# Design review: a minibinder for a Caldisphaera transcriptional regulator

The target is a transcriptional regulator from Caldisphaera, or possibly one domain of it: MSTIIKDILVYFEEQGPMSPGDVAQKLNVPRYKVLATIQCLSELGFLESLYSRGSYKIYQISLLGKNALERLKSEESLRDILEESLMNENLLKNNEKGKAEA

The starting design is a 92-residue minibinder: MKISEYKKELKKLLKAFKKAVKEENGNPEVLETLDDALGFLDDDDDDDEEFVSLVTLMGFFLKYIAKNKNPDFKKLFDRFLEIEDEIEKDVA

A model of the two together, with the target as the first chain:
Amino acid sequence: MSTIIKDILVYFEEQGPMSPGDVAQKLNVPRYKVLATIQCLSELGFLESLYSRGSYKIYQISLLGKNALERLKSEESLRDILEESLMNENLLKNNEKGKAEA
Amino acid sequence: MKISEYKKELKKLLKAFKKAVKEENGNPEVLETLDDALGFLDDDDDDDEEFVSLVTLMGFFLKYIAKNKNPDFKKLFDRFLEIEDEIEKDVA
Repeated sequence: MSTIIKDILVYFEEQGPMSPGDVAQKLNVPRYKVLATIQCLSELGFLESLYSRGSYKIYQISLLGKNALERLKSEESLRDILEESLMNENLLKNNEKGKAEA
Repeated sequence: MKISEYKKELKKLLKAFKKAVKEENGNPEVLETLDDALGFLDDDDDDDEEFVSLVTLMGFFLKYIAKNKNPDFKKLFDRFLEIEDEIEKDVA
């Protein structure tokens, strides 16, 4: 069964950069659910912000997000995917102070 | 336990997280995300599998904010994991 999390990542991969409103309209899901899900995904590094002005924000799927989506399509556990991705993001953040992020 | 009862317990817990964030630094982005997460828990339309996946995502968001070594966050996070485990067993 497809979840909102998987559906959101699929749409970002297929459509490219989008706002939460664009996603909510396509999924026919309440805006607050989409916004909260996108915010959590962005905080965890699966989506990245391209543009932010006031309440208008544009996101795109990150490399971590594409990897997570591929693993979700392969029926891997969401928990395992998130756990591994958080560990990798933690390593990247520990290095940000000393060099530019690539 | 019914999903609605789990939602009530999780709302209490997220409100406690929100209070702890306000007392620590009041980060407005974290507070906004917690408010939106509380909105998830007010929605009665989710099926069980959808609810479980959203709780899982929420748990990792909370783990991220708890990594600041505040013992109040760790205690709240440990309680969140207990509830999450119960939900997964019940929903199976």

All structures and binding outcomes here come from computation, and none has been measured experimentally.

The site is mostly helical. Binder helix 3 lays L57, F60 and F61 along a hydrophobic surface that includes target I5, C40, L41, L82 and L86. Helix 2 runs past target A36 and Q39, the acidic loop after it meets target Y32 and K33, and helix 4 offers glutamates to target R79.

Each mutant is built on the baseline, the best design so far, and compared with it. All replacements are in the binder, and target residues are labelled as such.

## S53A + L57M

S53A + L57M is predicted to bind much more weakly than the starting design, which remains the baseline. Originally, S53 rests against target T3, and L57 nestles among target I5, T37, C40, L41 and L82. The mutant cannot be placed reliably, so its contacts are unknown. Flexible methionine may fit the pocket less well than branched leucine, though S53A could share the blame.

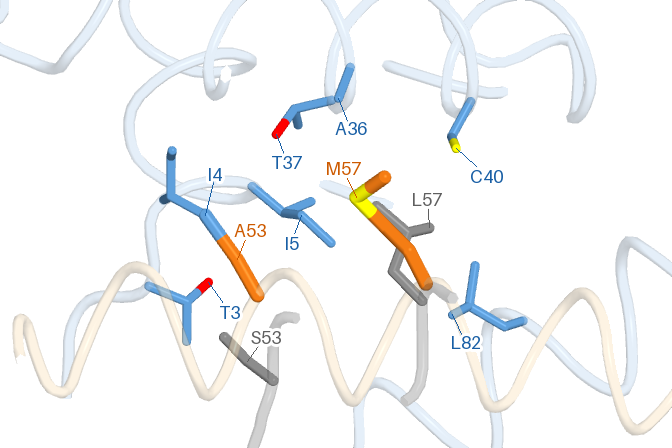
L57M and S53A near target T3, I5, T37, C40 and L82, with old side chains in gray, new ones in orange and target residues in blue. Here and below, any dashes link polar atoms that lie close in one sampled model; the discussion ignores those that don't recur across predictions.

## Y64R + E88K

Y64R + E88K is predicted to bind more tightly and becomes the baseline. Y64 lies against target L44. Arginine keeps that contact, hydrogen-bonds to the backbone of target E43 and forms a salt bridge with target E89. Meanwhile, E88K turns a salt bridge with target R79 into a close approach of like charges. The gain at position 64 plausibly outweighs a cost at 88.

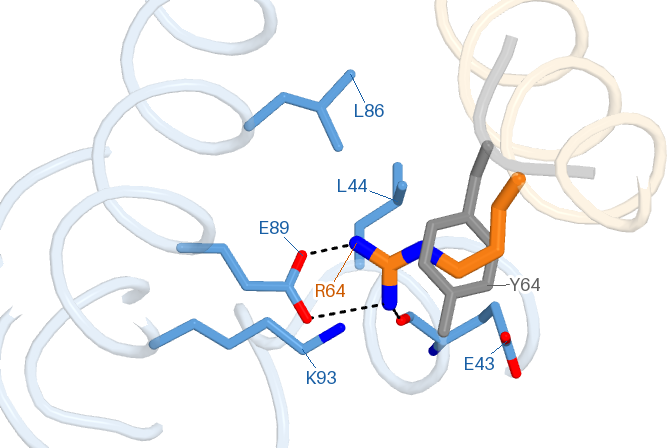
Y64R among target E43, L44, L86, E89 and K93.

## D43W + S53T

With D43W + S53T, the design is predicted to bind more weakly, and the baseline stands. D43 hydrogen-bonds to target Y32 and pairs with target K33, whereas tryptophan only leans on the tyrosine. D46 also loses its salt bridge to that lysine, although E50 gains one. T53 reaches target I5, apparently too little to offset the loop's lost polar bonds.

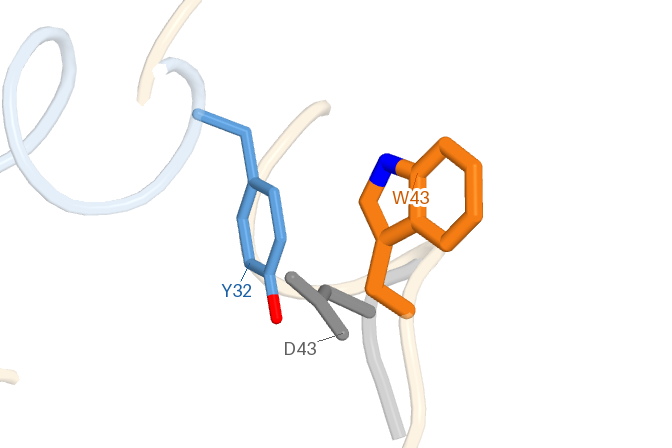
D43W beside target Y32, with the old binder laid onto the new pose.

## E50Q + F60M + K63Y

The E50Q + F60M + K63Y mutant is predicted to bind far more weakly and is set aside. In the baseline, E50 hydrogen-bonds to the backbone of target I4, F60 lies among target L44, R79, L82, E83 and L86, and K63 has no consistent partner. No dependable arrangement emerges for the mutant. Losing the aromatic ring is a reasonable suspect, but the replacements cannot be separated.

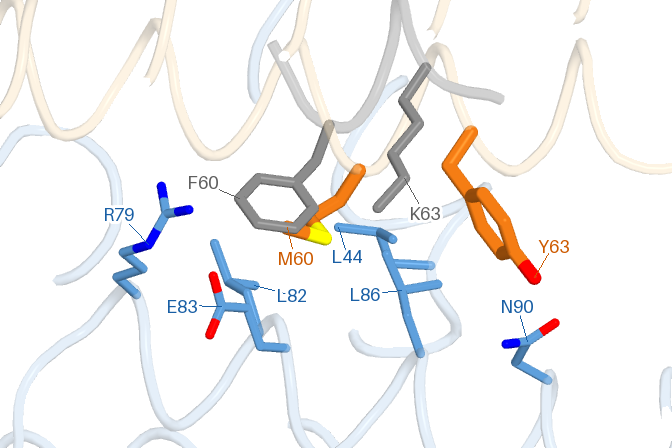
F60M and K63Y with target L44, R79, L82, E83, L86 and N90.

## E29R + F60Y

E29R + F60Y weakens predicted binding, so neither replacement is kept. R29 gains a salt bridge with target E43. Y60 retains most of phenylalanine's neighbours and hydrogen-bonds to target E83, while losing touch with target R79. These mostly favorable contacts do not explain the result. One possibility is that the added hydroxyl is costly to strip of water beside the target's leucines.

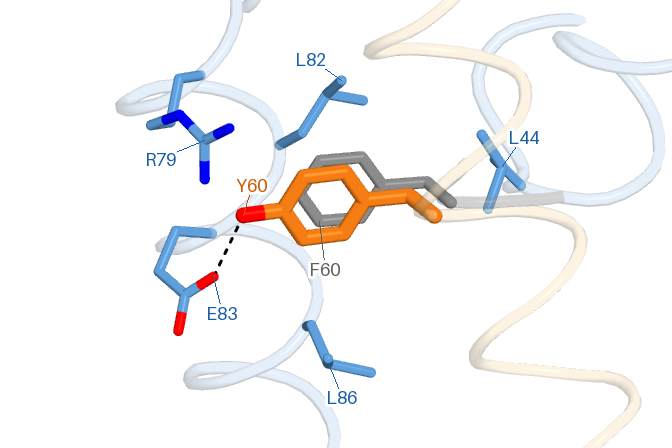
F60Y among target L44, R79, L82, E83 and L86.

## D36N + K88E

Carrying D36N + K88E, the binder is predicted to bind more tightly, and this becomes the baseline. N36 stays against target L35 and A36 and adds a hydrogen bond to target Q39, a natural partner for an amide that can both donate and accept. K88E restores the original glutamate and its salt bridge to target R79. Both look helpful, and their shares are unknown.

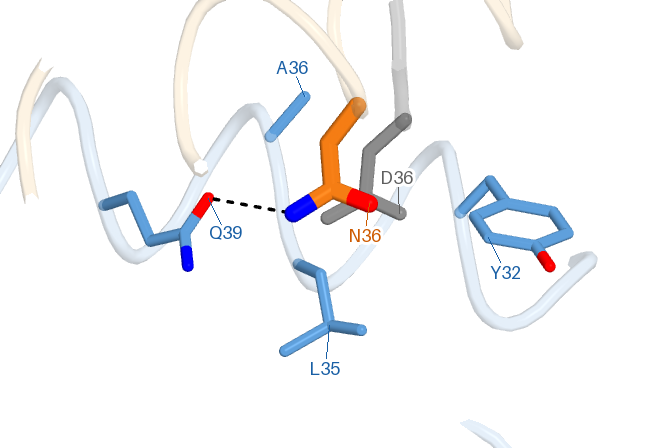
D36N next to target Y32, L35, A36 and Q39.

## E50I + F60W

E50I + F60W is predicted to bind much more weakly and is dropped. The isoleucine side chain cannot reproduce E50's hydrogen bond to the backbone of target I4 and finds no lasting contact. L54 also comes away from target I4 and I5. W60 touches the same residues as F60, so the visible damage lies mainly near the target's N-terminus, although tryptophan's bulk may contribute.

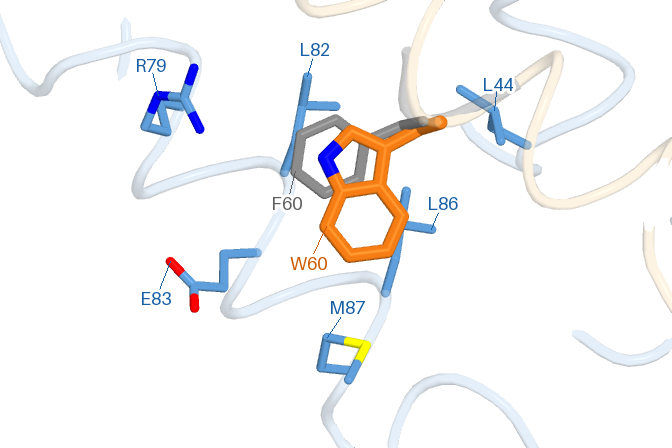
F60W among target L44, R79, L82, E83, L86 and M87.

## E49K + F60D

Predicted binding falls sharply with E49K + F60D, leaving the baseline unchanged. K49 keeps contact with target T3 and adds a hydrogen bond to the backbone of target M1. D60 loses phenylalanine's contacts with target E83 and L86, and both L54 and L57 give up hydrophobic contacts. A short carboxylate among leucines, close to a target glutamate, is the likelier cause.

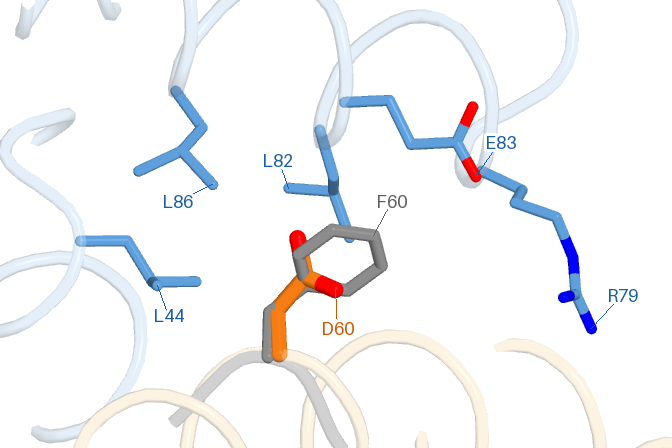
F60D among target L44, R79, L82, E83 and L86.

## E29A + E32Y

The E29A + E32Y mutant is predicted to bind more weakly and is not retained. Position 29 has no regular partner before or after. E32 hydrogen-bonds to target Q39, while tyrosine only grazes that residue and target L35. The lost bond is the simplest explanation.

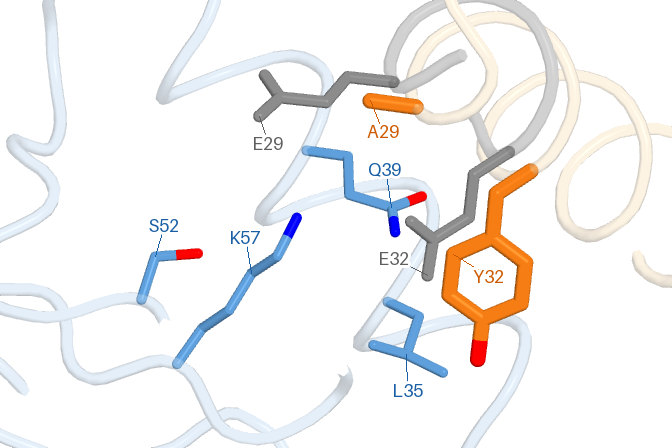
E32Y and E29A with target L35, Q39, S52 and K57.

## S53Q + K63R

S53Q + K63R is predicted to bind about as tightly as the baseline, which stays. Where serine only brushes the target, Q53 hydrogen-bonds to target T3 and reaches target L78. R63 newly meets target L86. However, L54 loses target I4 and I5, and L57 loses target L41, so gains and losses may cancel.

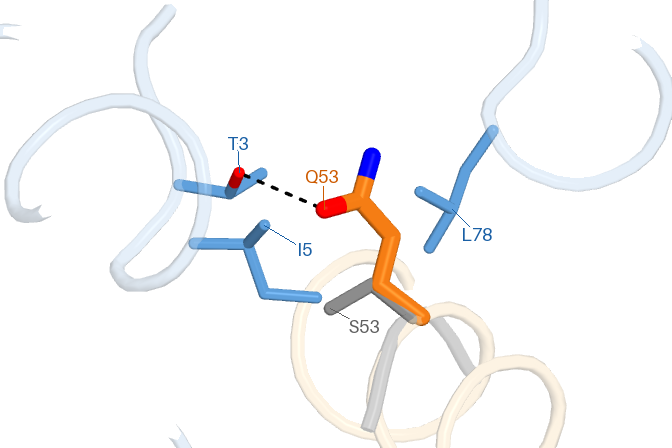
S53Q beside target T3, I5 and L78.

## D46T + L54F

With D46T + L54F, the design is predicted to bind more tightly, and both replacements are carried forward. T46 holds target K33 by a hydrogen bond in place of a salt bridge. Position 54 shifts from target I4 and I5 to target A36, while F40 picks up target I4. The larger ring may fill the space over the small alanine better, but its effect is not isolated.

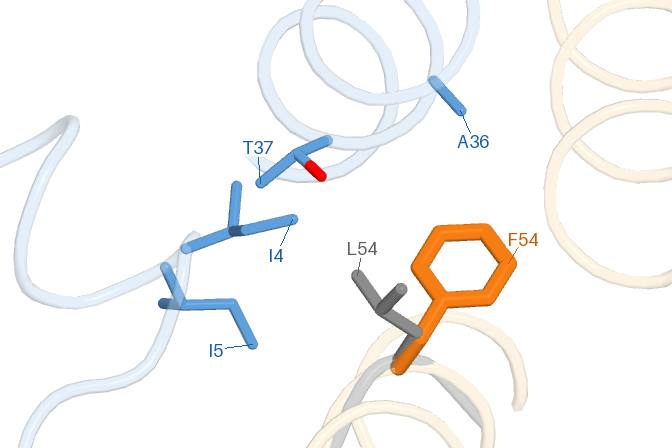
L54F near target I4, I5, A36 and T37.

## E49D + F61Y

E49D + F61Y leaves predicted binding essentially unchanged and is not adopted. D49 touches target M1 as glutamate does, and Y61 keeps phenylalanine's contacts with target C40 and E43. The hydroxyl finds no hydrogen-bond partner on the target. A salt bridge that E29 makes with target K57 in this baseline disappears without evident cost.

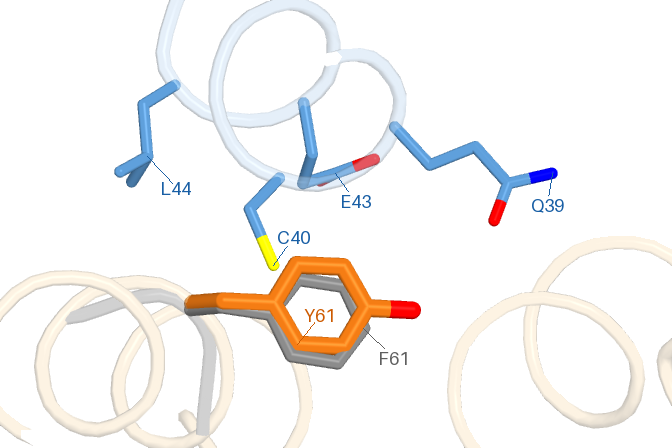
F61Y beside target Q39, C40, E43 and L44.

## A37Q + D43Y

A37Q + D43Y is predicted to bind far more weakly, so the baseline holds. Y43 remains against target Y32 and K33 but lacks aspartate's hydrogen bond and salt bridge. Q37 extends to target C40, where alanine only skims target A36, and T33 loses a hydrogen bond to target Q39. New salt bridges from E32 and D45 do not rescue the mutant. As with D43W, removing the carboxylate probably hurts, and crowding at 37 may add to it.

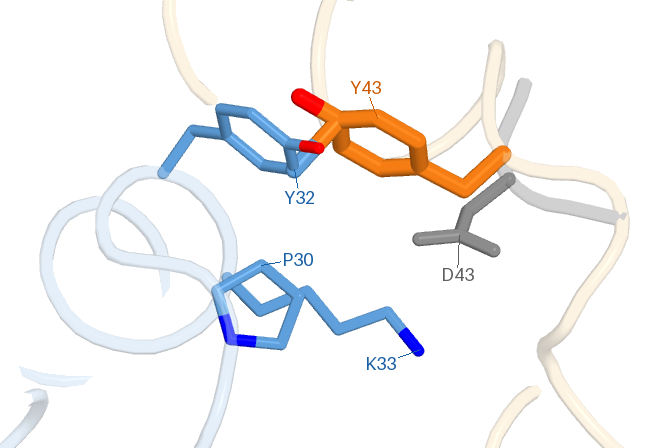
D43Y with target P30, Y32 and K33.

## G39M + F40Y + E50D

The G39M + F40Y + E50D mutant is predicted to bind more tightly and takes over as the baseline. Methionine lies against target Y32, which glycine hardly reaches, and is also generally a better helix former. Y40 stays on target K33 but leaves target I4. The shorter D50 gives up target T3 yet preserves the hydrogen bond to the backbone of target I4. M39 is an appealing explanation, though the gain belongs to the group.

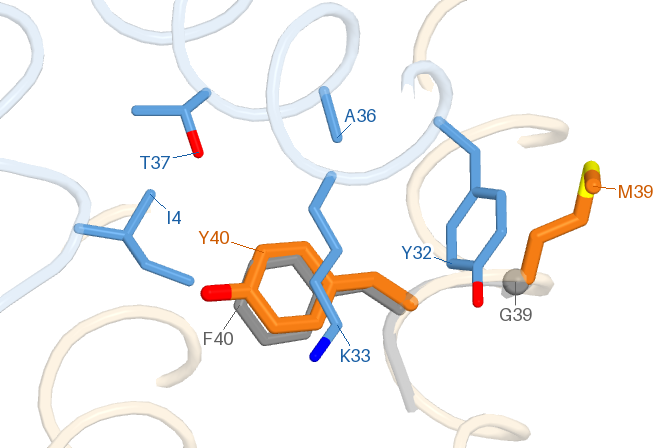
F40Y and G39M near target I4, Y32, K33, A36 and T37.

## F61Y + N68G + D78N

Predicted binding holds level with F61Y + N68G + D78N, and none of these is kept. Tyrosine again matches phenylalanine against target C40 and E43, and M58 gains contact with that cysteine. Positions 68 and 78 engage nothing consistently in either form. Position 61 appears to accept either ring.

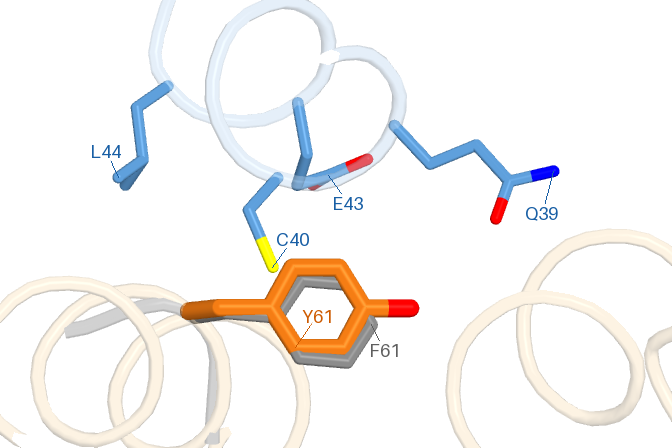
F61Y with target Q39, C40, E43 and L44.

## N27D + A37S

N27D + A37S is predicted to bind much like the baseline, which remains in place. Loop position 27 has no stable contact with the target either way, and S37 only skims target A36, as alanine does. E29 regains its salt bridge to target K57 with no apparent benefit.

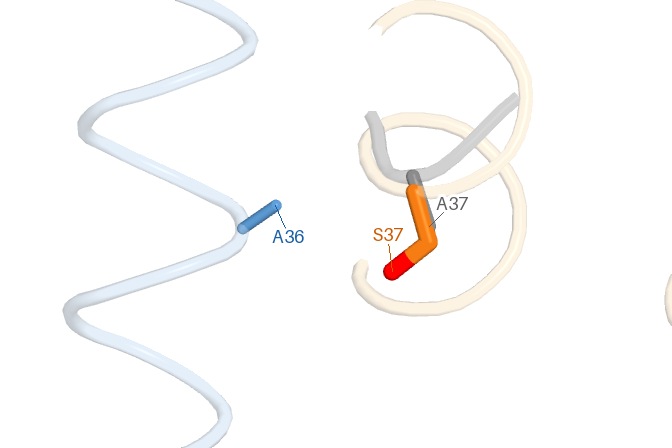
A37S beside target A36.

## K11I + S53E + D85R

K11I + S53E + D85R makes no clear difference to predicted binding and is not carried forward. Positions 11 and 85 stay clear of the interface. Like the earlier glutamine, E53 reaches farther than serine, hydrogen-bonding to target T3 and touching target L78, while R64 loses target L44. Again, extra contact at 53 comes with a loss elsewhere.

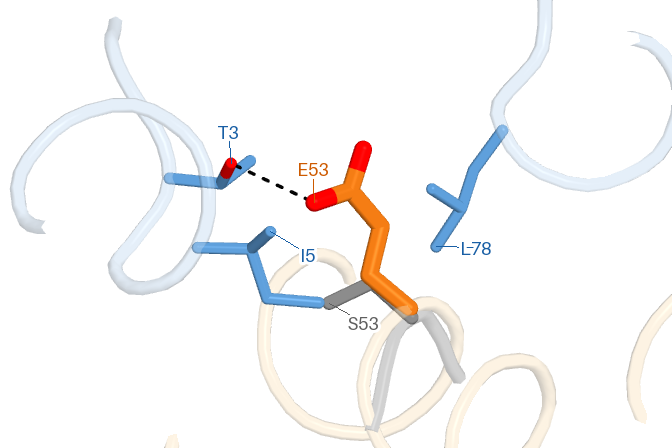
S53E near target T3, I5 and L78.

## E32D + E84D

With E32D + E84D, the binder is predicted to bind about equally well, and the baseline stays. D32 keeps the hydrogen bond to target Q39, and D84 keeps the salt bridge to target R79, which also gains a hydrogen bond from T56. At these positions the carboxylate seems to matter more than side-chain length.

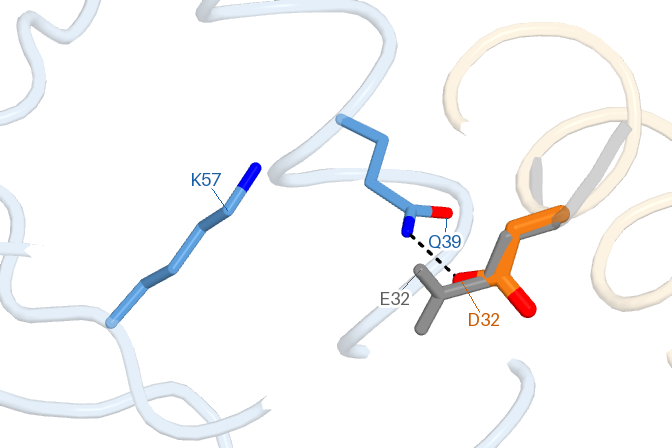
E32D with target Q39 and K57.

## D43E + F61L

D43E + F61L is predicted to bind more weakly and is set aside. E43 preserves the hydrogen bond to target Y32 and the salt bridge to target K33, but no longer rests against the tyrosine, and T46 loses its bond to the lysine. L61 keeps phenylalanine's partners, while R64 sits less closely against target E43. The longer acid may disturb the loop, leucine may fill its space less well, or both.

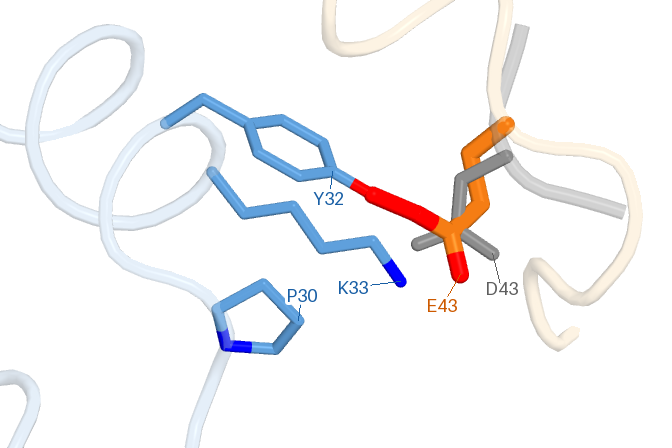
D43E beside target P30, Y32 and K33.

## The resulting design

The best design overall is the baseline set by G39M + F40Y + E50D: MKISEYKKELKKLLKAFKKAVKEENGNPEVLETLDNALMYLDDDDTDDEDFVSFVTLMGFFLKRIAKNKNPDFKKLFDRFLEIEDEIEKDVA

It differs from the start by D36N + G39M + F40Y + D46T + E50D + L54F + Y64R. It is predicted to bind far more tightly than the starting design, and its interface is modelled with confidence.

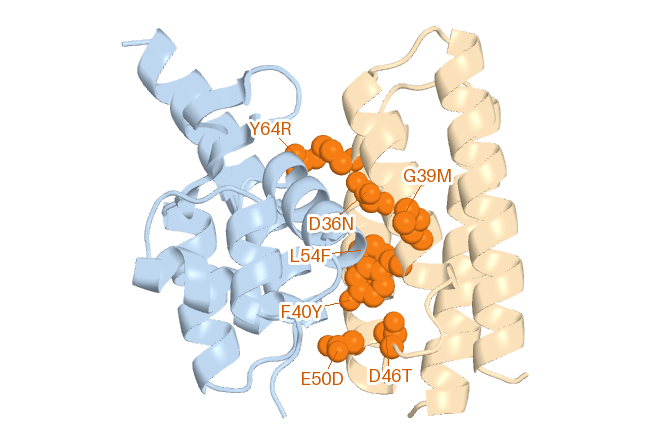
The whole final complex, with the target in pale blue, the binder in pale orange and side chains that differ from the start as orange spheres.

## What this target wants from a binder

Every mutant combines replacements, so preferences at single positions are inferences. The predictions favor a hydrophobic centre on helix 3: leucine at 57 in the pocket around target I5, C40 and L82, phenylalanine at 60 against target L44, L82 and L86, and phenylalanine or tyrosine at 61. F54 over target A36 and M39 against target Y32 extend this surface, and each belongs to a mutant with tighter predicted binding.

Around that centre, the predictions favor well-placed polar groups. Aspartate at 43 suits target Y32 and K33, and either acid at 50 can accept a hydrogen bond from the backbone of target I4. An acid at 32 and asparagine at 36 engage target Q39. Arginine at 64 links target E43 and E89, while acids at 84 and 88 complement target R79.

The predictions argue against replacing F60 or D43, since every mutant that does so is expected to bind more weakly, even with a close relative such as tyrosine at 60 or glutamate at 43. Methionine at 57, tyrosine at 32 and loss of the acid at 50 also accompany weaker predicted binding. Extra contacts from positions 29, 49, 53 and 63 bring no evident gain, so the predictions favor keeping the hydrophobic centre and its flanking polar bonds intact over adding contacts at the edges.